Student: The target is tRNA-dihydrouridine synthase B from Bacteroidota.

Target sequence: MVGRASFGTPWIFREIKHYLETGEELPKEPFSWYLDVLKQQINQSVNRLDERRGILHSRRHLAATPLFKGIPDFKSTRIAMLRANTMDELFEIMDGIEEKFGLR

Starting binder: SREERMAEAQEYIRELRRAIRRLAHADPDDPEAYFDAGEDVQEVLERFLRFLRSGKDGGMEMVRLLERALDEAYDEEEAFDLLAQ

Co-folded model of the target and the binder:
Amino acid sequence: MVGRASFGTPWIFREIKHYLETGEELPKEPFSWYLDVLKQQINQSVNRLDERRGILHSRRHLAATPLFKGIPDFKSTRIAMLRANTMDELFEIMDGIEEKFGLR
Amino acid sequence: SREERMAEAQEYIRELRRAIRRLAHADPDDPEAYFDAGEDVQEVLERFLRFLRSGKDGGMEMVRLLERALDEAYDEEEAFDLLAQ
């Protein structure tokens, strides 16, 4: 069973359970896979609460996520994500990361 | 021993909950403090996950403790957000 919140790594329970059951790590997914998981978590929070509270709640997960770790010159993009006020604004920023920082 | 591993897991969970509370109460208008609090949560969680991978006894029980702790922290966060409004 996977908890609702893992503060920026919603995939962790899938990974740790697999490791404990098999002794092997799951193969790494593409960057877009993890980004999509975060976006689904954000969408679920917005739908369960409302847009304002869902976005506010999601900022904590974006602050805690290791997904963007090691991307050079990323600070201004992180701040922009924390300052987004709508899901459309936030997702537009998130969707641009892969190309902007050459992660493909 | 298994008892010693379980006690260590519970200590990680207490540390994790403290870190999550600090993040939940961090000032979002101070981005550096907010990022630092988030990074602390990530670091405690990463240490706990490495601890889980380092041994065999009671691993799934410890995962269930982590799941419960994160669900409880999520509920506290949501209640905090509602009251702060």

Tutor: Every structure and effect here comes from prediction, with no binding measured.

Student: What does Ala24Ile/Tyr74Leu do to the binder?

Tutor: It is expected to help. In the first helix, Ala24 only grazes the target's Arg60, while isoleucine rests against it and hydrogen-bonds to it through the backbone. In the third helix, Leu74 gives up tyrosine's contacts with the target's Arg48 and His57, keeps Arg4 and Ala5, and reaches Phe7. Both changes may improve the nonpolar fit, though neither can take the credit alone. This mutant becomes the parent.

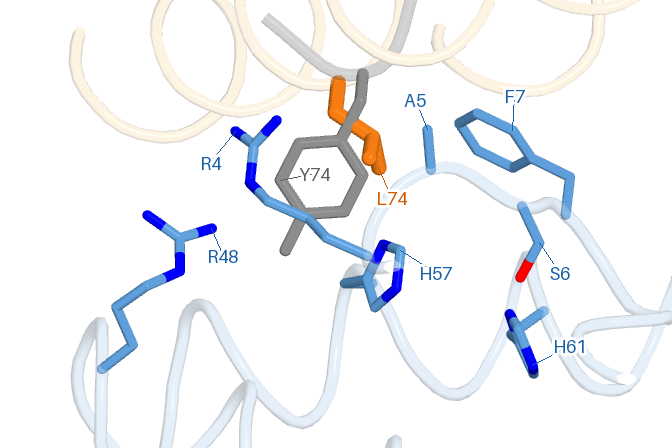
Tyr74Leu near the target's Arg4, Ala5, Phe7 and Arg48, with the old side chain gray, the new one orange and target residues blue. Here and below, any dashes link polar atoms that lie close in one sampled model; some don't hold up in repeat predictions, and the text doesn't count them.

Student: How about Glu77Asn/Leu82Phe, both in the third helix?

Tutor: That mutant is predicted to bind more weakly. Glu77 forms a salt bridge with the target's Arg60 and a hydrogen bond with its His57. Neutral asparagine replaces these with a hydrogen bond to Arg60, while Phe82 makes fuller contact with the target's Arg53 than leucine does. The lost charge pairing is a plausible cause, but the changes are not separated.

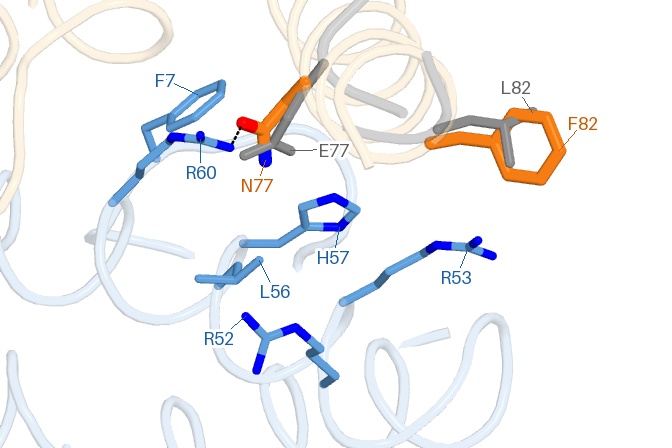
Glu77Asn/Leu82Phe beside the target's Arg53, His57 and Arg60.

Student: And Leu45Gln, in the second helix?

Tutor: It is expected to hurt. Leucine lies against the target's Ile12, whereas glutamine leaves that contact and hydrogen-bonds to the backbone of the target's Phe7. A polar group probably pays more for shedding its water here than the bond returns.

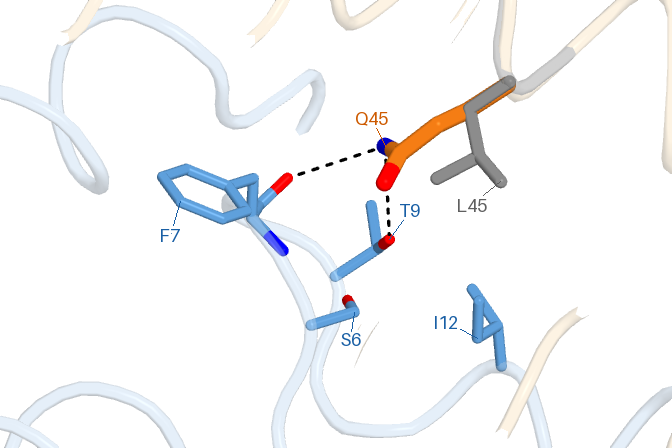
Leu45Gln with the target's Phe7 and Ile12.

Student: What happens with Ile24Asp/Leu82Asp?

Tutor: Weaker binding is predicted, so the parent stays. Asp24 forms a salt bridge with the target's Arg60, and Asp82 with its Arg53. However, Ile24's nonpolar contact and backbone hydrogen bond with Arg60 disappear. Exposed salt bridges compete with water, and aspartate is a poor helix former, either of which could explain why the new pairs fall short.

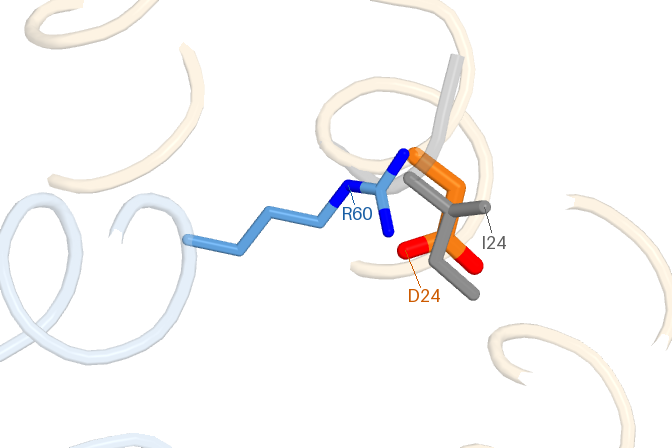
Ile24Asp next to the target's Arg60.

Student: Leu52Met/Glu67Asp looks conservative. How does it fare?

Tutor: The pair is expected to hurt. Met52, in the second helix, touches the target's Ile16 just as leucine does. Asp67, in the third, stays against the target's Phe13 but loses glutamate's salt bridge to Lys17. The shorter acid may lack the reach, although methionine could share the blame.

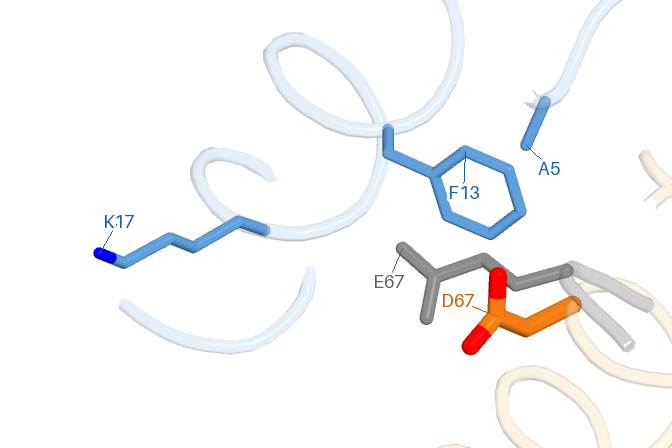
Glu67Asp with the target's Phe13 and Lys17.

Student: What about Arg53Met/Glu78Arg?

Tutor: This mutant is predicted to bind more weakly. The binder's Arg53 lies along the target's Ile16 and Tyr19 and pairs with its Glu25; methionine holds on to Tyr19 alone. Glu78 pairs with the target's Arg4 and Arg48, whereas Arg78 puts a positive charge beside Arg48. Both changes remove complementary charges, so either could be responsible.

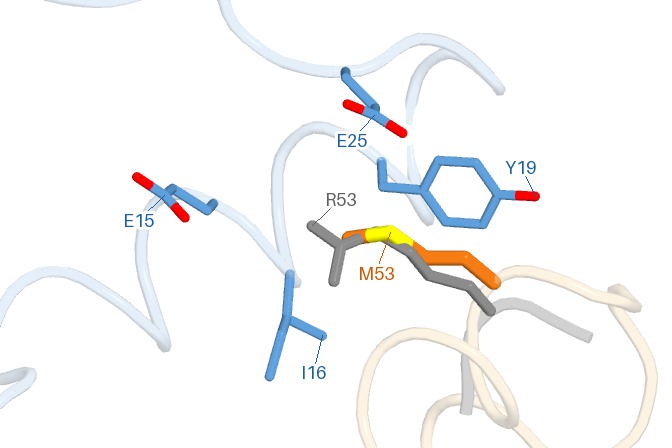
Arg53Met among the target's Ile16, Tyr19 and Glu25.

Student: What does Leu70Asn do in the third helix?

Tutor: It is expected to make little difference, and it is not kept. Leucine touches the target's Ser6 and Phe13. Asparagine loses Phe13 but hydrogen-bonds to the backbone of the target's Arg4 and Ala5. Those residues lie in a loop, whose available backbone groups may let polar bonds make up for the nonpolar contact.

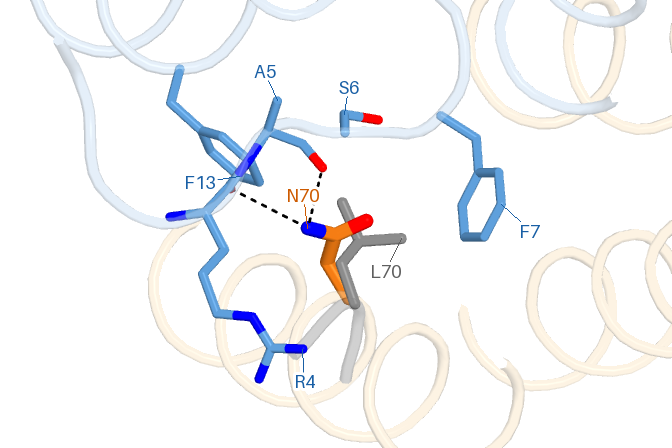
Leu70Asn near the target's Arg4, Ala5, Ser6 and Phe13.

Student: And Asp81Phe, near the end of that helix?

Tutor: The prediction is weaker binding. Phenylalanine keeps aspartate's contacts with the target's Arg53 and Leu56 and adds His57, but loses the salt bridge to Arg60 and a backbone hydrogen bond to Arg52. This arginine-rich patch seems to suit an acid better than a large ring.

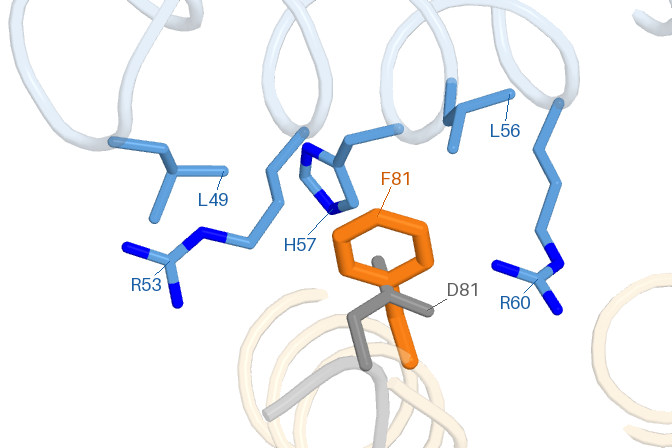
Asp81Phe with the target's Arg53, Leu56, His57 and Arg60.

Student: How does Ile20Arg/Arg53Lys compare with the parent?

Tutor: It is expected to hurt, though the changed residues' contacts do not show why. Arg20, in the first helix, still touches the target's Phe7, and Lys53 keeps the target's Ile16, Tyr19 and Glu25. Elsewhere, hydrogen bonds from the binder's Ile24 to Arg60 and Glu77 to His57 vanish. A charge beside Phe7 may be unwelcome, but that is a guess.

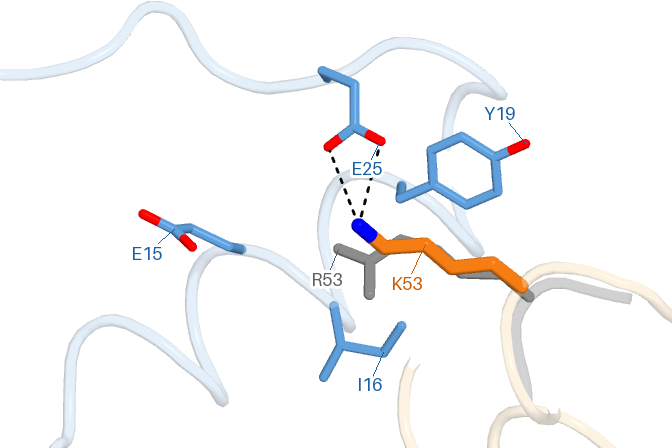
Arg53Lys beside the target's Ile16, Tyr19 and Glu25.

Student: What about Phe80Arg/Asp81Gln?

Tutor: That mutant is predicted to bind more weakly. Phe80 has only glancing contact with the target's Arg60, and arginine brings a like charge close to it. Gln81 loses aspartate's salt bridge to Arg60 and hardly reaches the target at all. Together with Asp81Phe, this suggests that the acid at 81 matters, though repulsion from Arg80 may contribute.

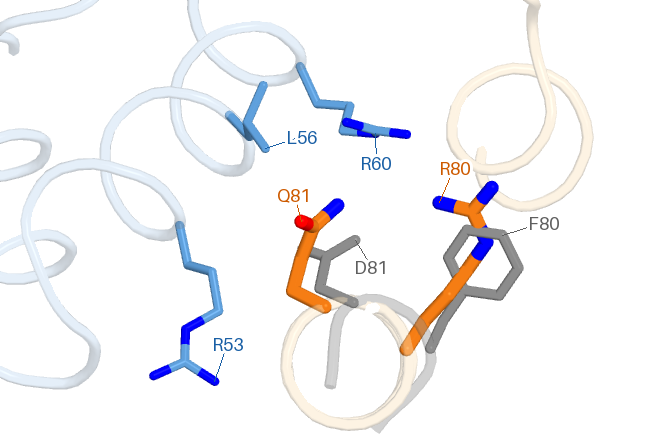
Phe80Arg/Asp81Gln near the target's Arg53, Leu56 and Arg60.

Student: What happens with Tyr34Val, in the second helix?

Tutor: Tighter binding is predicted. Tyrosine touches the target's Arg59, Arg60, Ala63 and Leu82 and hydrogen-bonds to the Arg60 backbone, while valine just brushes this surface. The binder's Ile24 also loses its hold on Arg60, but Pro28 gains a backbone hydrogen bond to the target's Arg59, Pro31 meets its Arg83 and Ala73 meets its Phe7. Perhaps removing the bulky ring lets the binder settle better as a whole. This is the new parent, carrying Ile24, Val34 and Leu74.

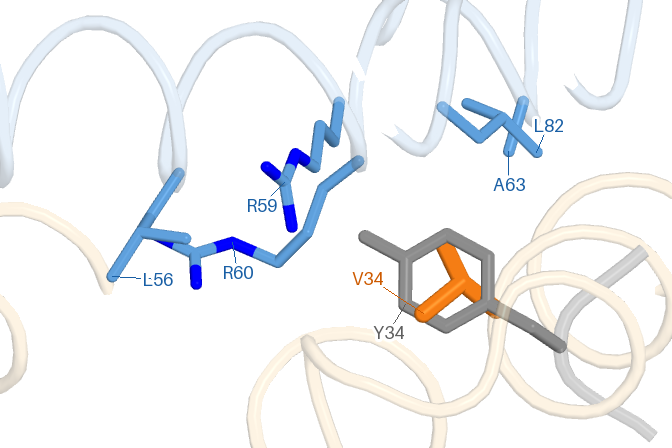
Tyr34Val with the target's Arg59, Arg60, Ala63 and Leu82.

Student: And Leu23Arg/Glu77Leu on that parent?

Tutor: It is predicted to bind far more weakly. Leu23, in the first helix, rests against the target's Arg60. Arginine adds hydrogen bonds there and reaches Phe7, but sets one positive charge against another. Meanwhile, Leu77 loses glutamate's salt bridge to Arg60 and hydrogen bond to the target's His61. Arg60 thus trades an acidic partner for a basic neighbor, which probably explains the large loss.

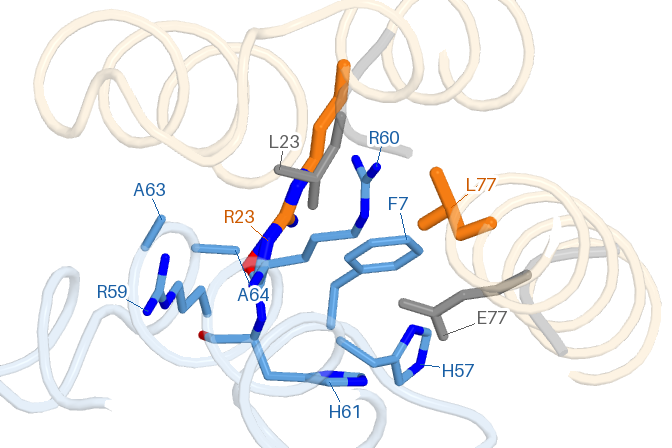
Leu23Arg/Glu77Leu around the target's Phe7, His57, Arg60 and His61.

Student: What do the loop changes Pro28Leu/Lys56Arg do?

Tutor: They are expected to hurt. Leu28 keeps proline's backbone hydrogen bond to the target's Arg59 and adds contact with its Leu56 and Arg60. Neither lysine nor arginine at binder position 56 engages the target consistently. The local contacts do not explain the loss, but proline may stiffen its loop in a useful shape.

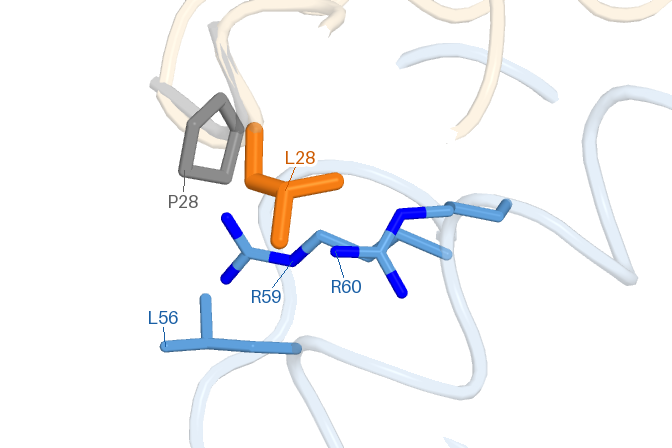
Pro28Leu beside the target's Leu56, Arg59 and Arg60.

Student: How about Gly38Ile, in the second helix?

Tutor: Much weaker binding is predicted. Glycine sits just within reach of the target's Ala63 and Ala64. Isoleucine presses against Ala64, and the binder's Val41 loses its own contact there, while Pro28 and Pro31 lose the target's Arg59 and Arg83. There is probably too little room for a branched side chain, so it shifts the binder.

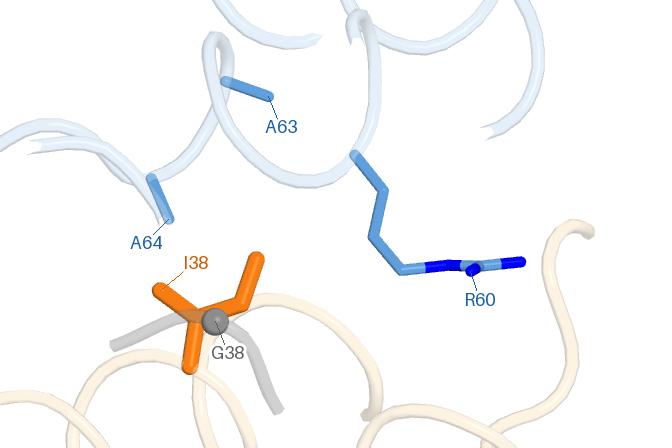
Gly38Ile facing the target's Ala63 and Ala64.

Student: And Gln42Gly, a turn further along?

Tutor: Predicted binding is about the same, so the parent stays. Glutamine touches the target's Pro66, while glycine loses that contact and only skims Ala64. The Pro66 contact appears to contribute little.

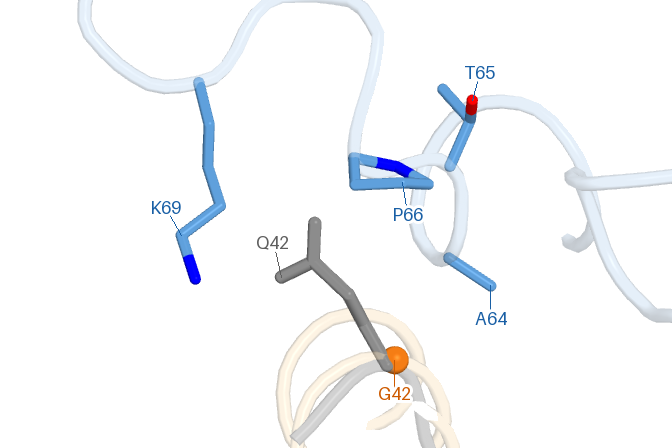
Gln42Gly near the target's Ala64 and Pro66.

Student: What does Phe35Tyr/Leu82Tyr do?

Tutor: It is expected neither to help nor to hurt. In the second helix, Tyr35 keeps phenylalanine's contact with the target's Arg78 and adds Lys75 and Ile79. The binder's Tyr82, like leucine, touches the target's Leu49 and hydrogen-bonds through its backbone to Arg53. Both sites seem to have room for tyrosine, but the pair is not carried forward.

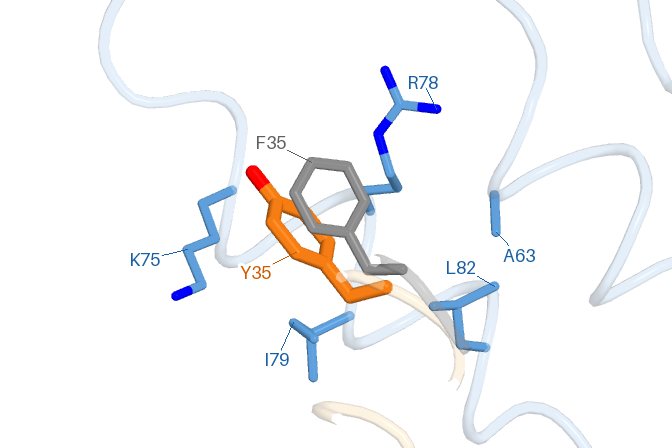
Phe35Tyr with the target's Lys75, Arg78 and Ile79.

Student: What about Phe35Asp/Val63Phe?

Tutor: The mutant is predicted to bind about as tightly as the parent, which stays. Asp35 forms salt bridges with the target's Lys75 and Arg78. In the third helix, Phe63 keeps valine's contacts with the target's Phe13, Ile16 and Lys17 and adds Leu20. However, the binder's Met60 and Glu67 lose interactions with Lys17, and its Leu66 loses Phe13. The gains and losses may cancel.

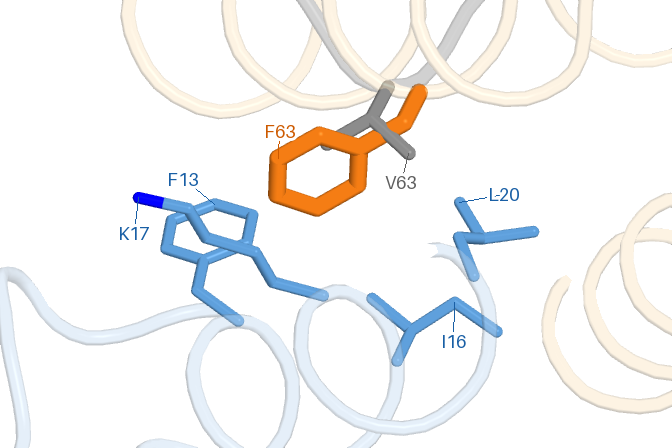
Val63Phe among the target's Phe13, Ile16, Lys17 and Leu20.

Student: And Lys56Arg by itself?

Tutor: No real change in binding is predicted, and it is not kept. Neither side chain has a lasting contact with the target. This points to Pro28Leu as the likely source of the loss when the two are combined.

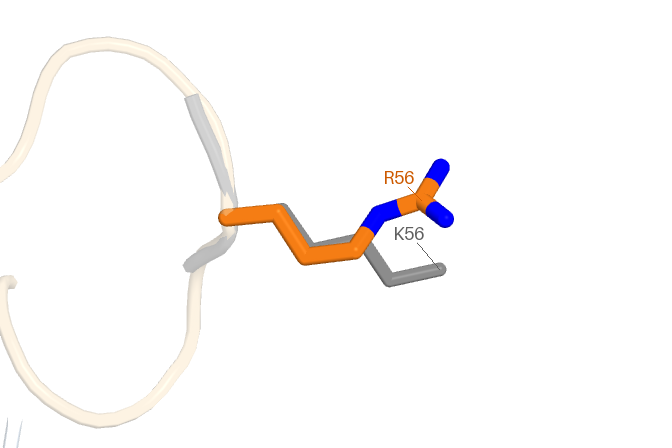
Lys56Arg, with no target residue close enough to be drawn.

Student: Which design comes out best overall?

Tutor: Ala24Ile/Tyr34Val/Tyr74Leu, which is predicted to bind far more tightly than the starting binder, with a confidently modelled interface.

Final binder: SREERMAEAQEYIRELRRAIRRLIHADPDDPEAVFDAGEDVQEVLERFLRFLRSGKDGGMEMVRLLERALDEALDEEEAFDLLAQ

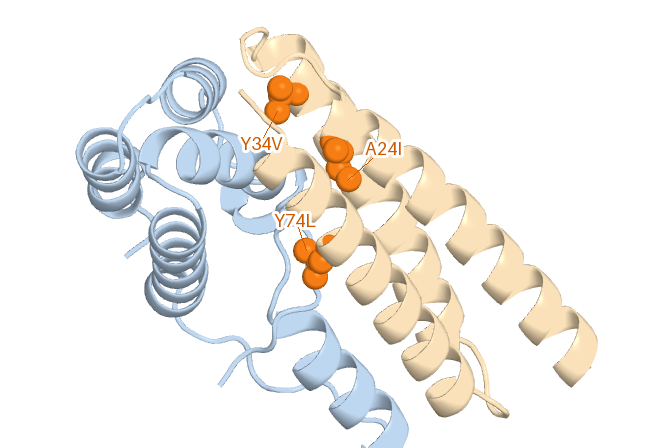
The final complex, with the target pale blue, the binder pale orange and the side chains that differ from the start as orange spheres.

Student: So what does this target want from a binder?

Tutor: The predictions favor nonpolar contact over the target's Phe7, Ile12, Phe13 and Ile16. The binder supplies it through Ile20, Leu45, Leu49, Leu52, Val63, Leu66 and Leu74, with the most direct evidence for Leu45.

They also favor acids at binder positions 77 and 81, facing the target's Arg60 and neighboring histidines, although 77 is only changed in combination. Mutants that disturb the charge pairs from the binder's Glu67 to Lys17, or its Arg53 to Glu25, also fare worse, again alongside other changes.

Near the target's Ala63 and Ala64, small side chains are preferred: glycine at binder position 38 and valine over tyrosine at 34. Pro28 appears worth keeping, while binder positions 35, 42, 56 and 70 look more tolerant.

The predictions argue against bulk at 38, a polar residue at 45 and new positive charges near the target's Arg48 or Arg60. Extra contacts or salt bridges do not by themselves bring tighter predicted binding, probably because each must also suit the fit of the whole binder.